The target is a molybdenum transporter protein from Flavobacteriales, or possibly one domain of it. Its site is mostly helical, with nonpolar side chains set among charged ones and a strand alongside. The binder is a 113-residue nanobody.

Target sequence: MNYKIKSRIWIEGTNGTYLAEGRITLLKEIMITGSISSAAKKMKMSYKKAWEIIDGMNKEAKNPVVIRVSGGKGGGGTQVTDEGIKMIKLFESLNKKCQQYLDKELKKVVF

Starting nanobody: DVQLVESGGGLVQPGGSLRLSCAASESLVRLKTMAWYRQGPGEQRELVAVISLDGVTVYADSVKGRFTISRDNAKNMVYLLMSNLRPEDTAVYYCNRNNRGPWGQGTQVTVSS

Modelled complex:
């Protein structure tokens, strides 16, 4: 049997989507580059769309997941916060458990 | 400003192990999230592993299952235990406070047969 099951999950907040695979990827690219512009370019999305996604996540978050750090003595940029790091892990864990459950159930299916 | 000094690099055979250390000049509790990055010859710097203040870790896919990031807040040390090393892991490794300057000199890891 060569079938595979795929899934997509996302987490809704009070006023819209909070976490989703694409949003987690954007957070990771921001961690790598330190720049929303560079992260957006790597993901082949507009800067405006990337900002809207980040703004939406921050509005749904208990604490900001992304912040601006001003260009003081340590330099400026965009930073994924400790809250953001926790949300990446939380989402990846949930996604993994969901996929494992579906893989297990697929073994029980008779086609 | 915060000074971060990396050490523990060296020449190792494929399949070998190394433990990198990062000494911080300031409290890791104040610095919060810490990370390891690496940069190979002619390549852009890439994220290797992240550890939050509370010990939550995130790894790049290329190193999952082989590398372990840890922190010792009492000693102001961050570690990267690297196992089952491959030639593509050859790079200068840097620790940093969540991709914020300044960067240290890094520590060279070379994996060659």
């Amino acid at each position: 049997m060569n079938y595979k099951i795929k899934s997509r999950i996302w987490i809704e907040g009070t006023n819209g989507t909070y976490l989703a695979e694409g949003r987690i990827t954007l957070l990771k690219e921001i961690m790598i580059t330190g720049s929303i512009s560079s992260a957006a370019k790597k993901m082949k999305m507009s800067y405006k769309k990337a900002w809207e996604i980040i703004d939406g996540m921050n509005k749904e978050a208990k604490n900001p997941v992304v912040i601006r750090v001003s260009g003081g003595k340590g330099g400026g940029g965009t930073q994924v916060t400790d809250e953001g790091i926790k949300m990446i892990k939380l989402f990846e864990s949930l996604n993994k458990k969901c996929q494992q459950y579906l893989d297990k159930e697929l073994k029980k299916v008779v086609f | 400003d915060v000074q971060l000094v990396e050490s523990g690099g060296g020449l190792v055979q494929p399949g070998g192990s190394l433990r990198l250390s990062c000494a911080a000049s300031e409290s890791l509790v104040r610095l919060k999230t810490m990370a390891w990055y690496r940069q190979g010859p002619g390549e852009q710097r890439e994220l290797v592993a992240v550890i939050s203040l509370d010990g939550v870790t995130v790894y790049a896919d290329s190193v999952k299952g082989r590398f372990t990031i840890s922190r010792d807040n009492a000693k102001n040390m961050v570690y990267l235990l690297m196992s089952n090393l491959r030639p593509e892991d050859t790079a200068v490794y840097y620790c940093n406070r969540n991709n914020r300057g300044p960067w240290g000199q890094g520590t060279q890891v070379t994996v060659s047969s």

Numbering is sequential along each chain and follows no antibody scheme. At the start, the nanobody's Leu47, Val50 and Val58 cover target Met31, Ile32, Ile85 and Ile88. Binder Thr33 hydrogen-bonds to target Asp82, and binder Asp54 pairs with target Lys86. The nanobody's Tyr37 and Asn98 bond to the target backbone at Met31 and Val80, respectively.

Every structure and binding verdict here comes from prediction, and none from measurement. Each candidate mutates the working design, the best nanobody so far, and replaces it only if predicted to be better.

Is V58L an upgrade? Yes, a predicted upgrade. In CDR2, valine touches only target Ile88, whereas leucine also reaches Ile85 and Lys89. One extra carbon probably lets it cover more of this helix's nonpolar face. Binder Arg97 and Arg100 also gain contacts, with target Gln79 and Val69 respectively. V58L joins the working design.

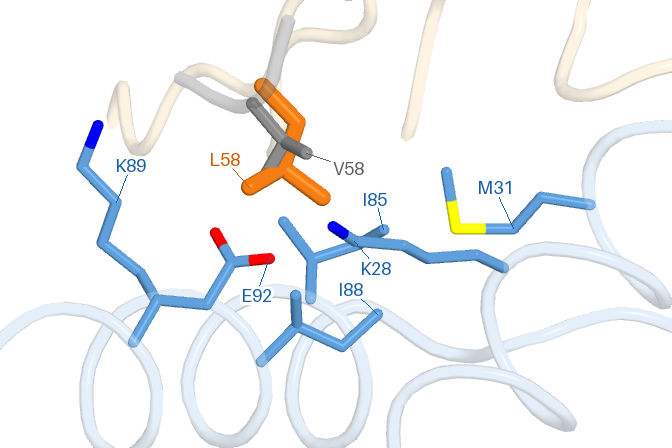
V58L, with the old side chain gray, the new one orange, and target residues including Ile85, Ile88 and Lys89 blue. In every panel, a dashed line is a polar contact in that particular model; some don't hold up in repeat predictions, and the text doesn't count them.

Is binding worse or better with L53W/N98D? Worse, the prediction says. At CDR2 position 53, a backbone hydrogen bond to target Asp82 gives way to simple packing. In CDR3, aspartate loses asparagine's bond to the target's Val80 backbone, perhaps because it has no amide hydrogen to donate, and binder Arg97 lets go of target Gln79. Either mutation could be responsible.

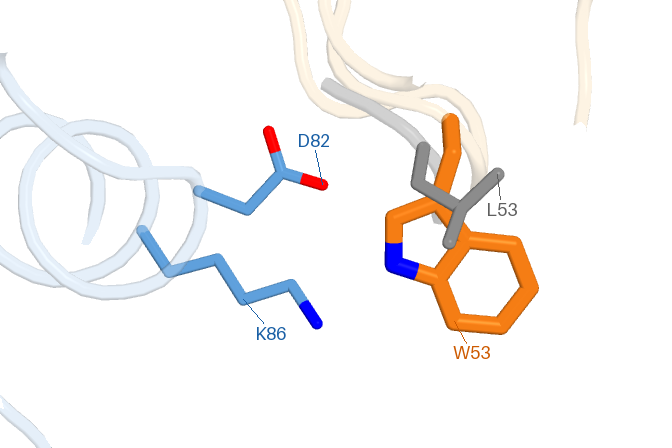
L53W beside target Asp82 and Lys86.

Would S52F be preferred over the working design? No, the working design is expected to bind far better. The small Ser52 of CDR2 nestles against target Asp82 and Ile85. The phenylalanine variant cannot be placed reliably on the target, which suggests there is no room for a ring.

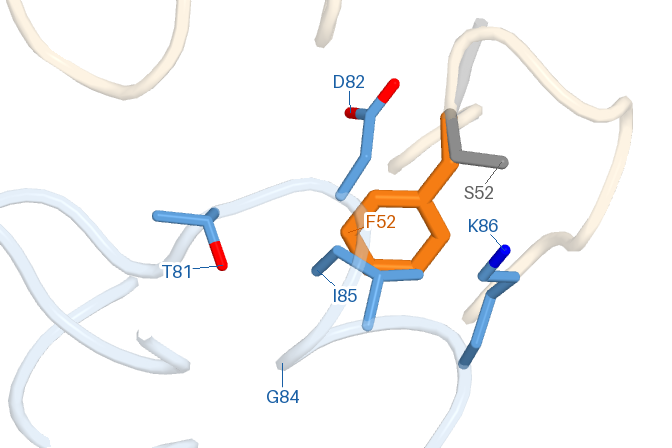
S52F laid onto the earlier design's pose, near target Asp82, Ile85 and Lys86.

Is predicted binding lower or higher after L58M? Lower. Methionine keeps target Ile88 and finds Met31, but gives up Ile85 and Lys89, while binder Asn99 loses a bond to the target's Thr33 backbone. Leucine's branched shape seems to fit this helix better than a flexible, unbranched chain.

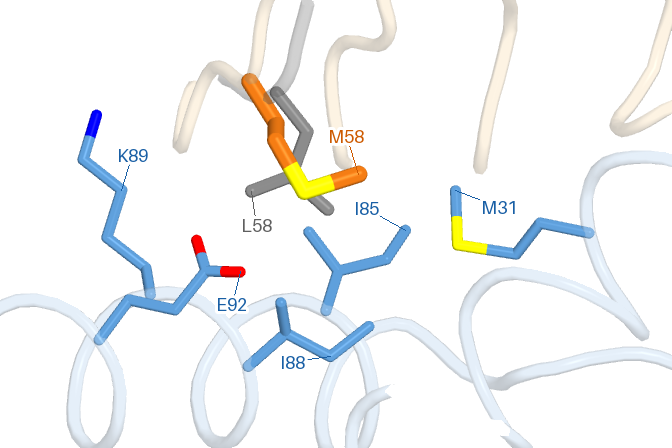
L58M among target Met31, Ile85, Ile88 and Lys89.

Is V50F/N99Y an upgrade? No, a large predicted downgrade. Val50 of CDR2 sits against target Met31 and Ile85, and Asn99 of CDR3 bonds to the target backbone at Ile32 and Thr33. With both replaced, no dependable complex emerges. Crowding by a ring is plausible, but neither mutation can be singled out.

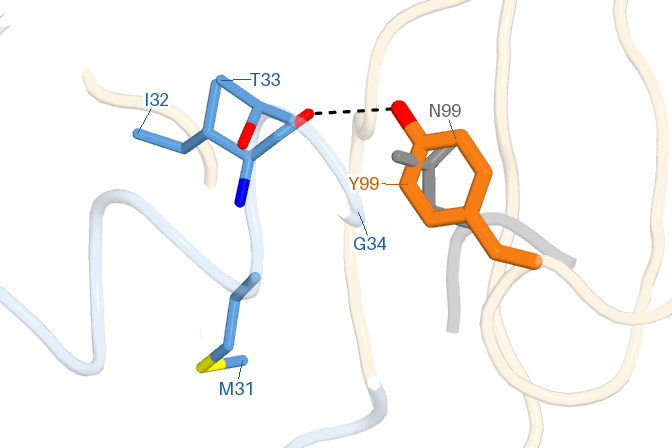
N99Y beside target Met31, Ile32, Thr33 and Gly34.

Does V56F make modelled binding worse or better? Worse. Val56 of CDR2 lies on target Ile85, Lys86 and Lys89, and phenylalanine trades Lys86 for Ile88 as the nanobody shifts. New contacts form elsewhere, but binder Tyr37 and Leu53 lose hydrogen bonds and Val50 leaves target Ile85. Fitting the ring apparently unseats other parts of the interface.

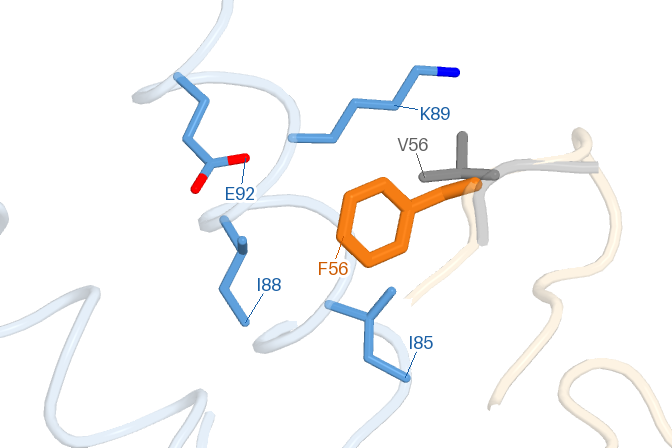
V56F near target Ile85, Ile88 and Lys89, with the old binder laid onto the new pose.

Would T33P be preferred for engaging the target? Yes, it is predicted to bind better. This CDR1 position keeps its contact with target Ile85 and loses its hydrogen bond to Asp82, so contacts alone do not explain the gain. Proline restricts the backbone and may hold the loop in a useful shape. T33P is carried forward with V58L.

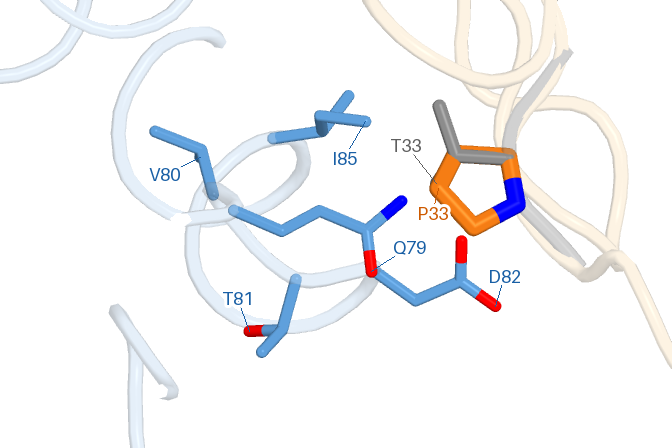
T33P near target Thr81, Asp82 and Ile85.

Is binding lower or higher after N99H? Neither; it is computed to be essentially the same. Histidine rests against target Ile32, Thr33 and Gly34 without asparagine's bonds to the backbone there, while binder Arg100 gains a bond to the target's Gly75 backbone. Gains and losses may cancel, and the working design keeps Asn99.

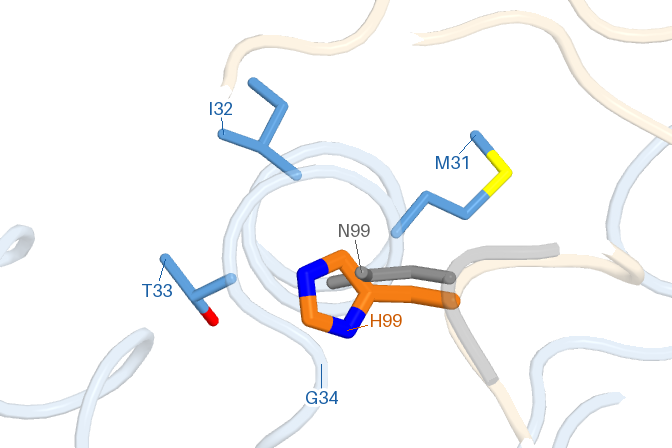
N99H beside target Ile32, Thr33 and Gly34.

Is N98Q/N99H an upgrade? Yes, by prediction it is. Glutamine preserves the bond to the target's Val80 backbone and packs against Val80 as well as Gln79. Histidine covers target Ile32, Thr33 and Gly34, this time bonding to the Ile32 backbone. Since N99H alone is neutral, glutamine's longer reach probably makes the difference, by itself or together with histidine. Both mutations enter the working design.

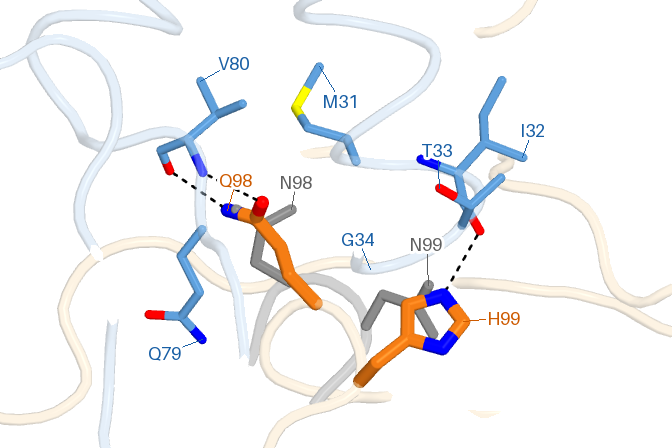
N98Q/N99H with target Ile32, Thr33, Gly34, Gln79 and Val80.

Is binding worse or better with V56I? Neither; the prediction is about unchanged. Isoleucine meets target Ile85, Lys86 and Lys89 just as valine does, and binder Gln98 picks up target Met31. A slightly larger branched chain seems tolerated without adding much, so valine stays.

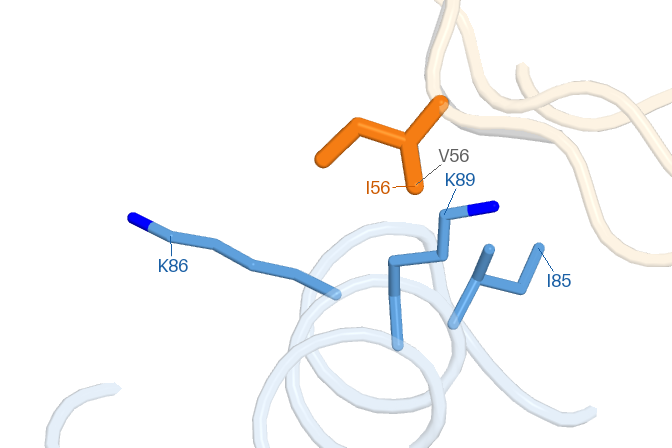
V56I against target Ile85, Lys86 and Lys89.

Would V56W/H99L be preferred over the working design? No, its predicted binding is far weaker. Tryptophan leaves target Lys86 and reaches Met31 and Ile88, while leucine retains only target Gly34 of histidine's partners. The nanobody moves, gaining salt bridges but losing contacts made by its Tyr37, Leu47 and Val50. This echoes V56F, although H99L may share the blame.

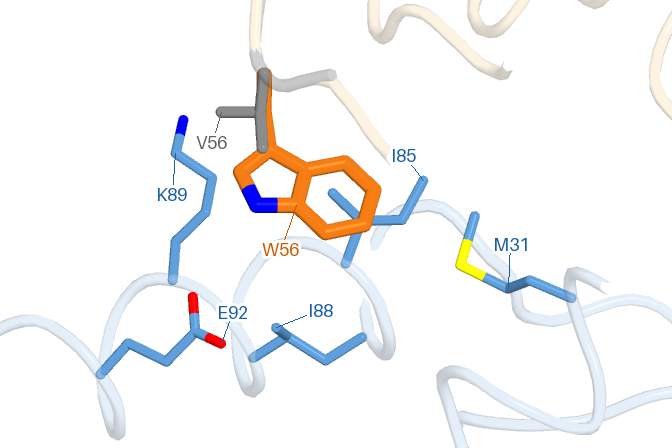
V56W near target Met31, Ile85, Ile88 and Lys89, with the old binder laid onto the new pose.

Is modelled binding lower or higher after Q98Y? Much lower. Tyrosine touches target Val69 and Gln79 but abandons Val80, backbone bond included. Binder Asp54 also ends up near the similarly negative target Asp82. Like N98D, this swap removes an amide, which appears well suited to the target's strand.

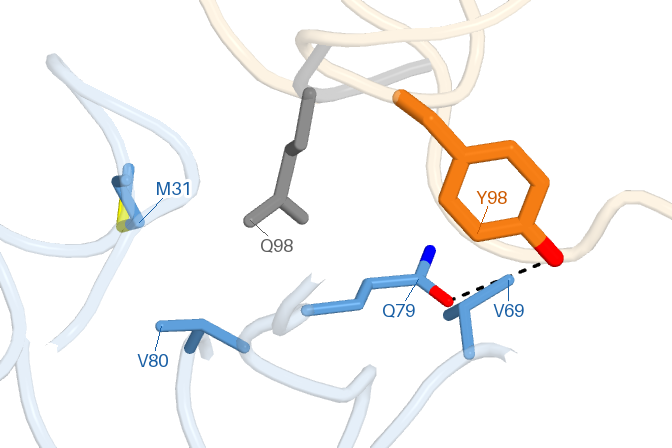
Q98Y among target Met31, Val69, Gln79 and Val80.

Is T57M an upgrade? No, more of a sidegrade in the prediction. This CDR2 residue bonds to target Lys89 through its own backbone, which methionine does too. The side chain probably matters little, and threonine remains.

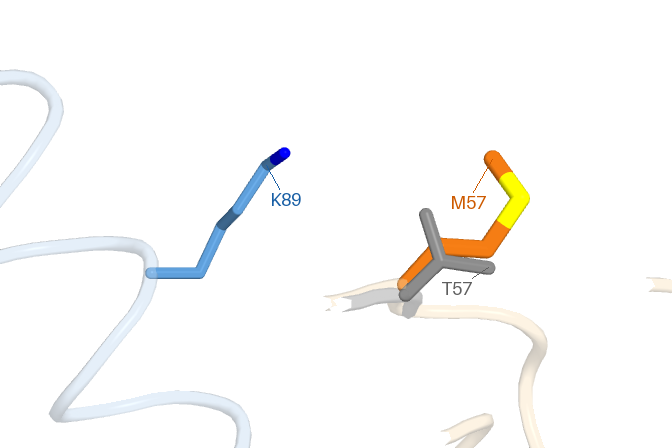
T57M beside target Lys89.

Is expected binding worse or better with L58F? Worse. The ring keeps target Ile88 but turns to Lys28 and Met31 in place of Ile85 and Lys89. Methionine loses those same two partners, so spanning them seems more valuable than added nonpolar bulk.

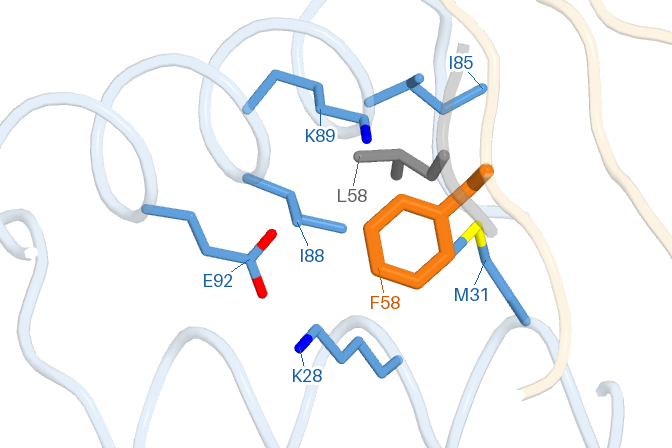
L58F among target Lys28, Met31, Ile85, Ile88 and Lys89.

Would L58K be the preferred variant? No, the working design is predicted to bind far better. Where leucine spans target Ile85, Ile88 and Lys89, lysine yields no trustworthy arrangement. A positive charge is probably costly among nonpolar residues and beside another lysine.

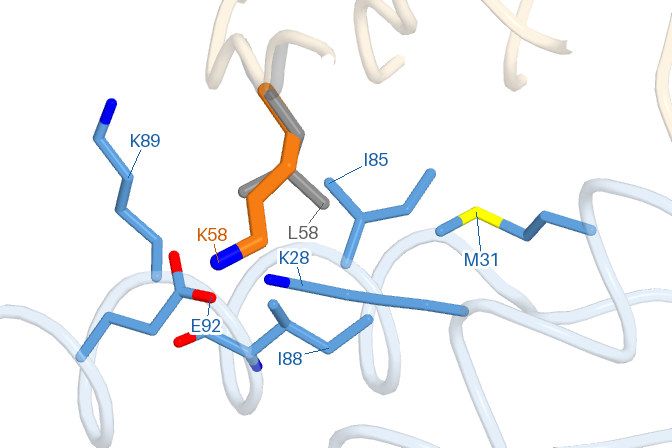
L58K laid onto the earlier design's pose, near target Ile85, Ile88 and Lys89.

Does K32L leave predicted binding lower or higher? Lower. Binder Lys32, in CDR1, only grazes target Asp82, and leucine has no lasting partner. Despite new packing elsewhere, binder Asp54 now lies close to that target aspartate. The lysine may help by offsetting negative charge, even without a firm contact.

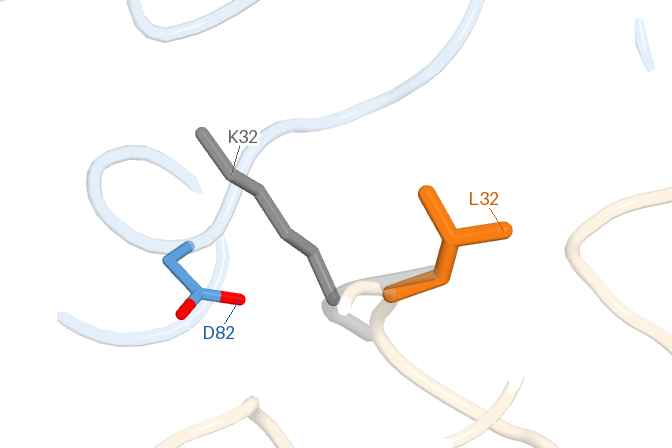
K32L beside target Asp82.

Is R100Y an upgrade? No, a computed sidegrade. In CDR3, tyrosine keeps arginine's contact with target Val69 and exchanges Gln79 for a bond to the target's Ser70 backbone. The trade looks even, and arginine stays.

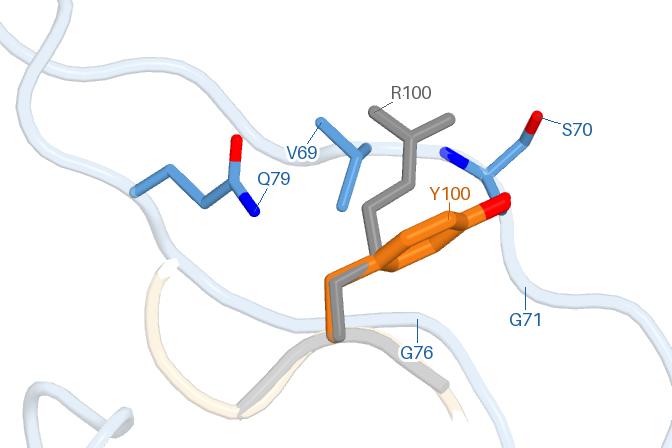
R100Y near target Val69, Ser70 and Gln79.

Is binding worse or better with V50I/D54N? Neither; it is predicted to be about the same. Isoleucine holds target Met31 and Ile85 as valine does. Asparagine gives up the salt bridge to target Lys86, which also loses touch with binder Val56. Either that bridge is worth little or isoleucine compensates. Neither mutation is kept.

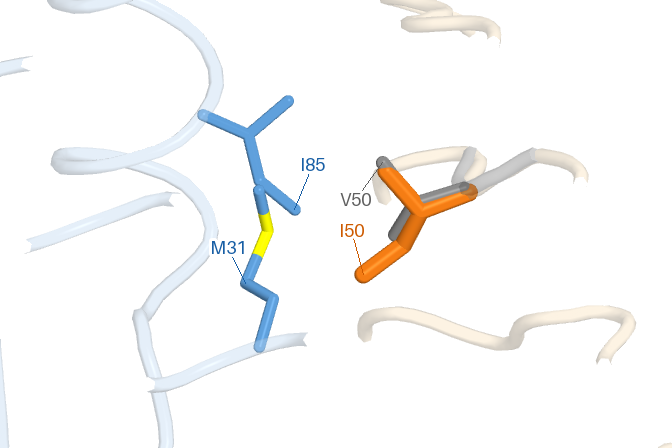
V50I against target Met31 and Ile85.

Would P33V be preferred over the working design? No; neither is expected to bind better. Valine keeps target Ile85 and adds Thr81 and Asp82. Its extra packing may balance the loss of proline's rigidity, or a compact nonpolar residue may simply be enough. Proline remains.

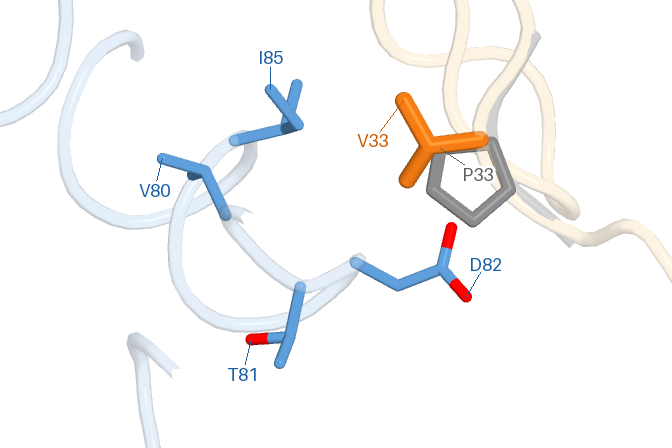
P33V near target Thr81, Asp82 and Ile85.

The best design overall is T33P/V58L/N98Q/N99H, predicted to bind far better than the start through a confidently modelled interface.

Final sequence: DVQLVESGGGLVQPGGSLRLSCAASESLVRLKPMAWYRQGPGEQRELVAVISLDGVTLYADSVKGRFTISRDNAKNMVYLLMSNLRPEDTAVYYCNRQHRGPWGQGTQVTVSS

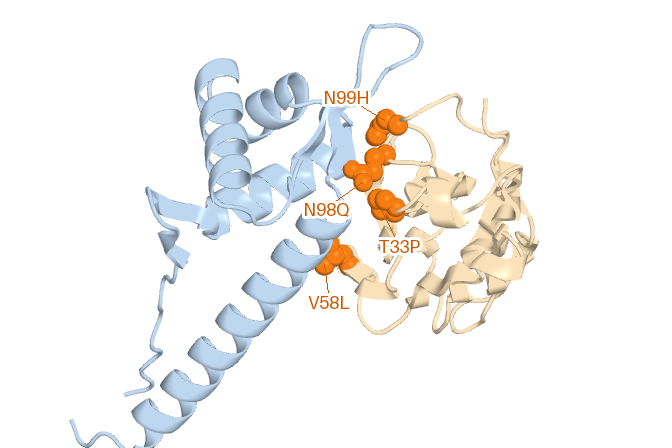
The whole final complex, with the target pale blue, the binder pale orange and side chains that differ from the start as orange spheres.

The predictions favor a binder that covers the target's Met31, Ile32, Ile85 and Ile88 with modest, branched nonpolar side chains. On the nanobody, that means leucine at 58 and valine or isoleucine at 56 and probably 50, supported by framework Leu47 and the hydrogen bond from Tyr37. Position 33 suits proline or valine, and position 52 appears to need something small.

Around this core, they favor polar CDR3 residues that bond to the target's backbone: glutamine at 98 for target Val80, paired with histidine at 99 for target Ile32. Binder Lys32 is worth keeping near target Asp82, while positions 57 and 100 look more forgiving. The changes to avoid are aromatic rings at binder positions 52, 56, 58 and 98, and methionine or lysine at 58. New contacts count for little in these predictions when they pull the nanobody away from the nonpolar patch and its backbone hydrogen bonds.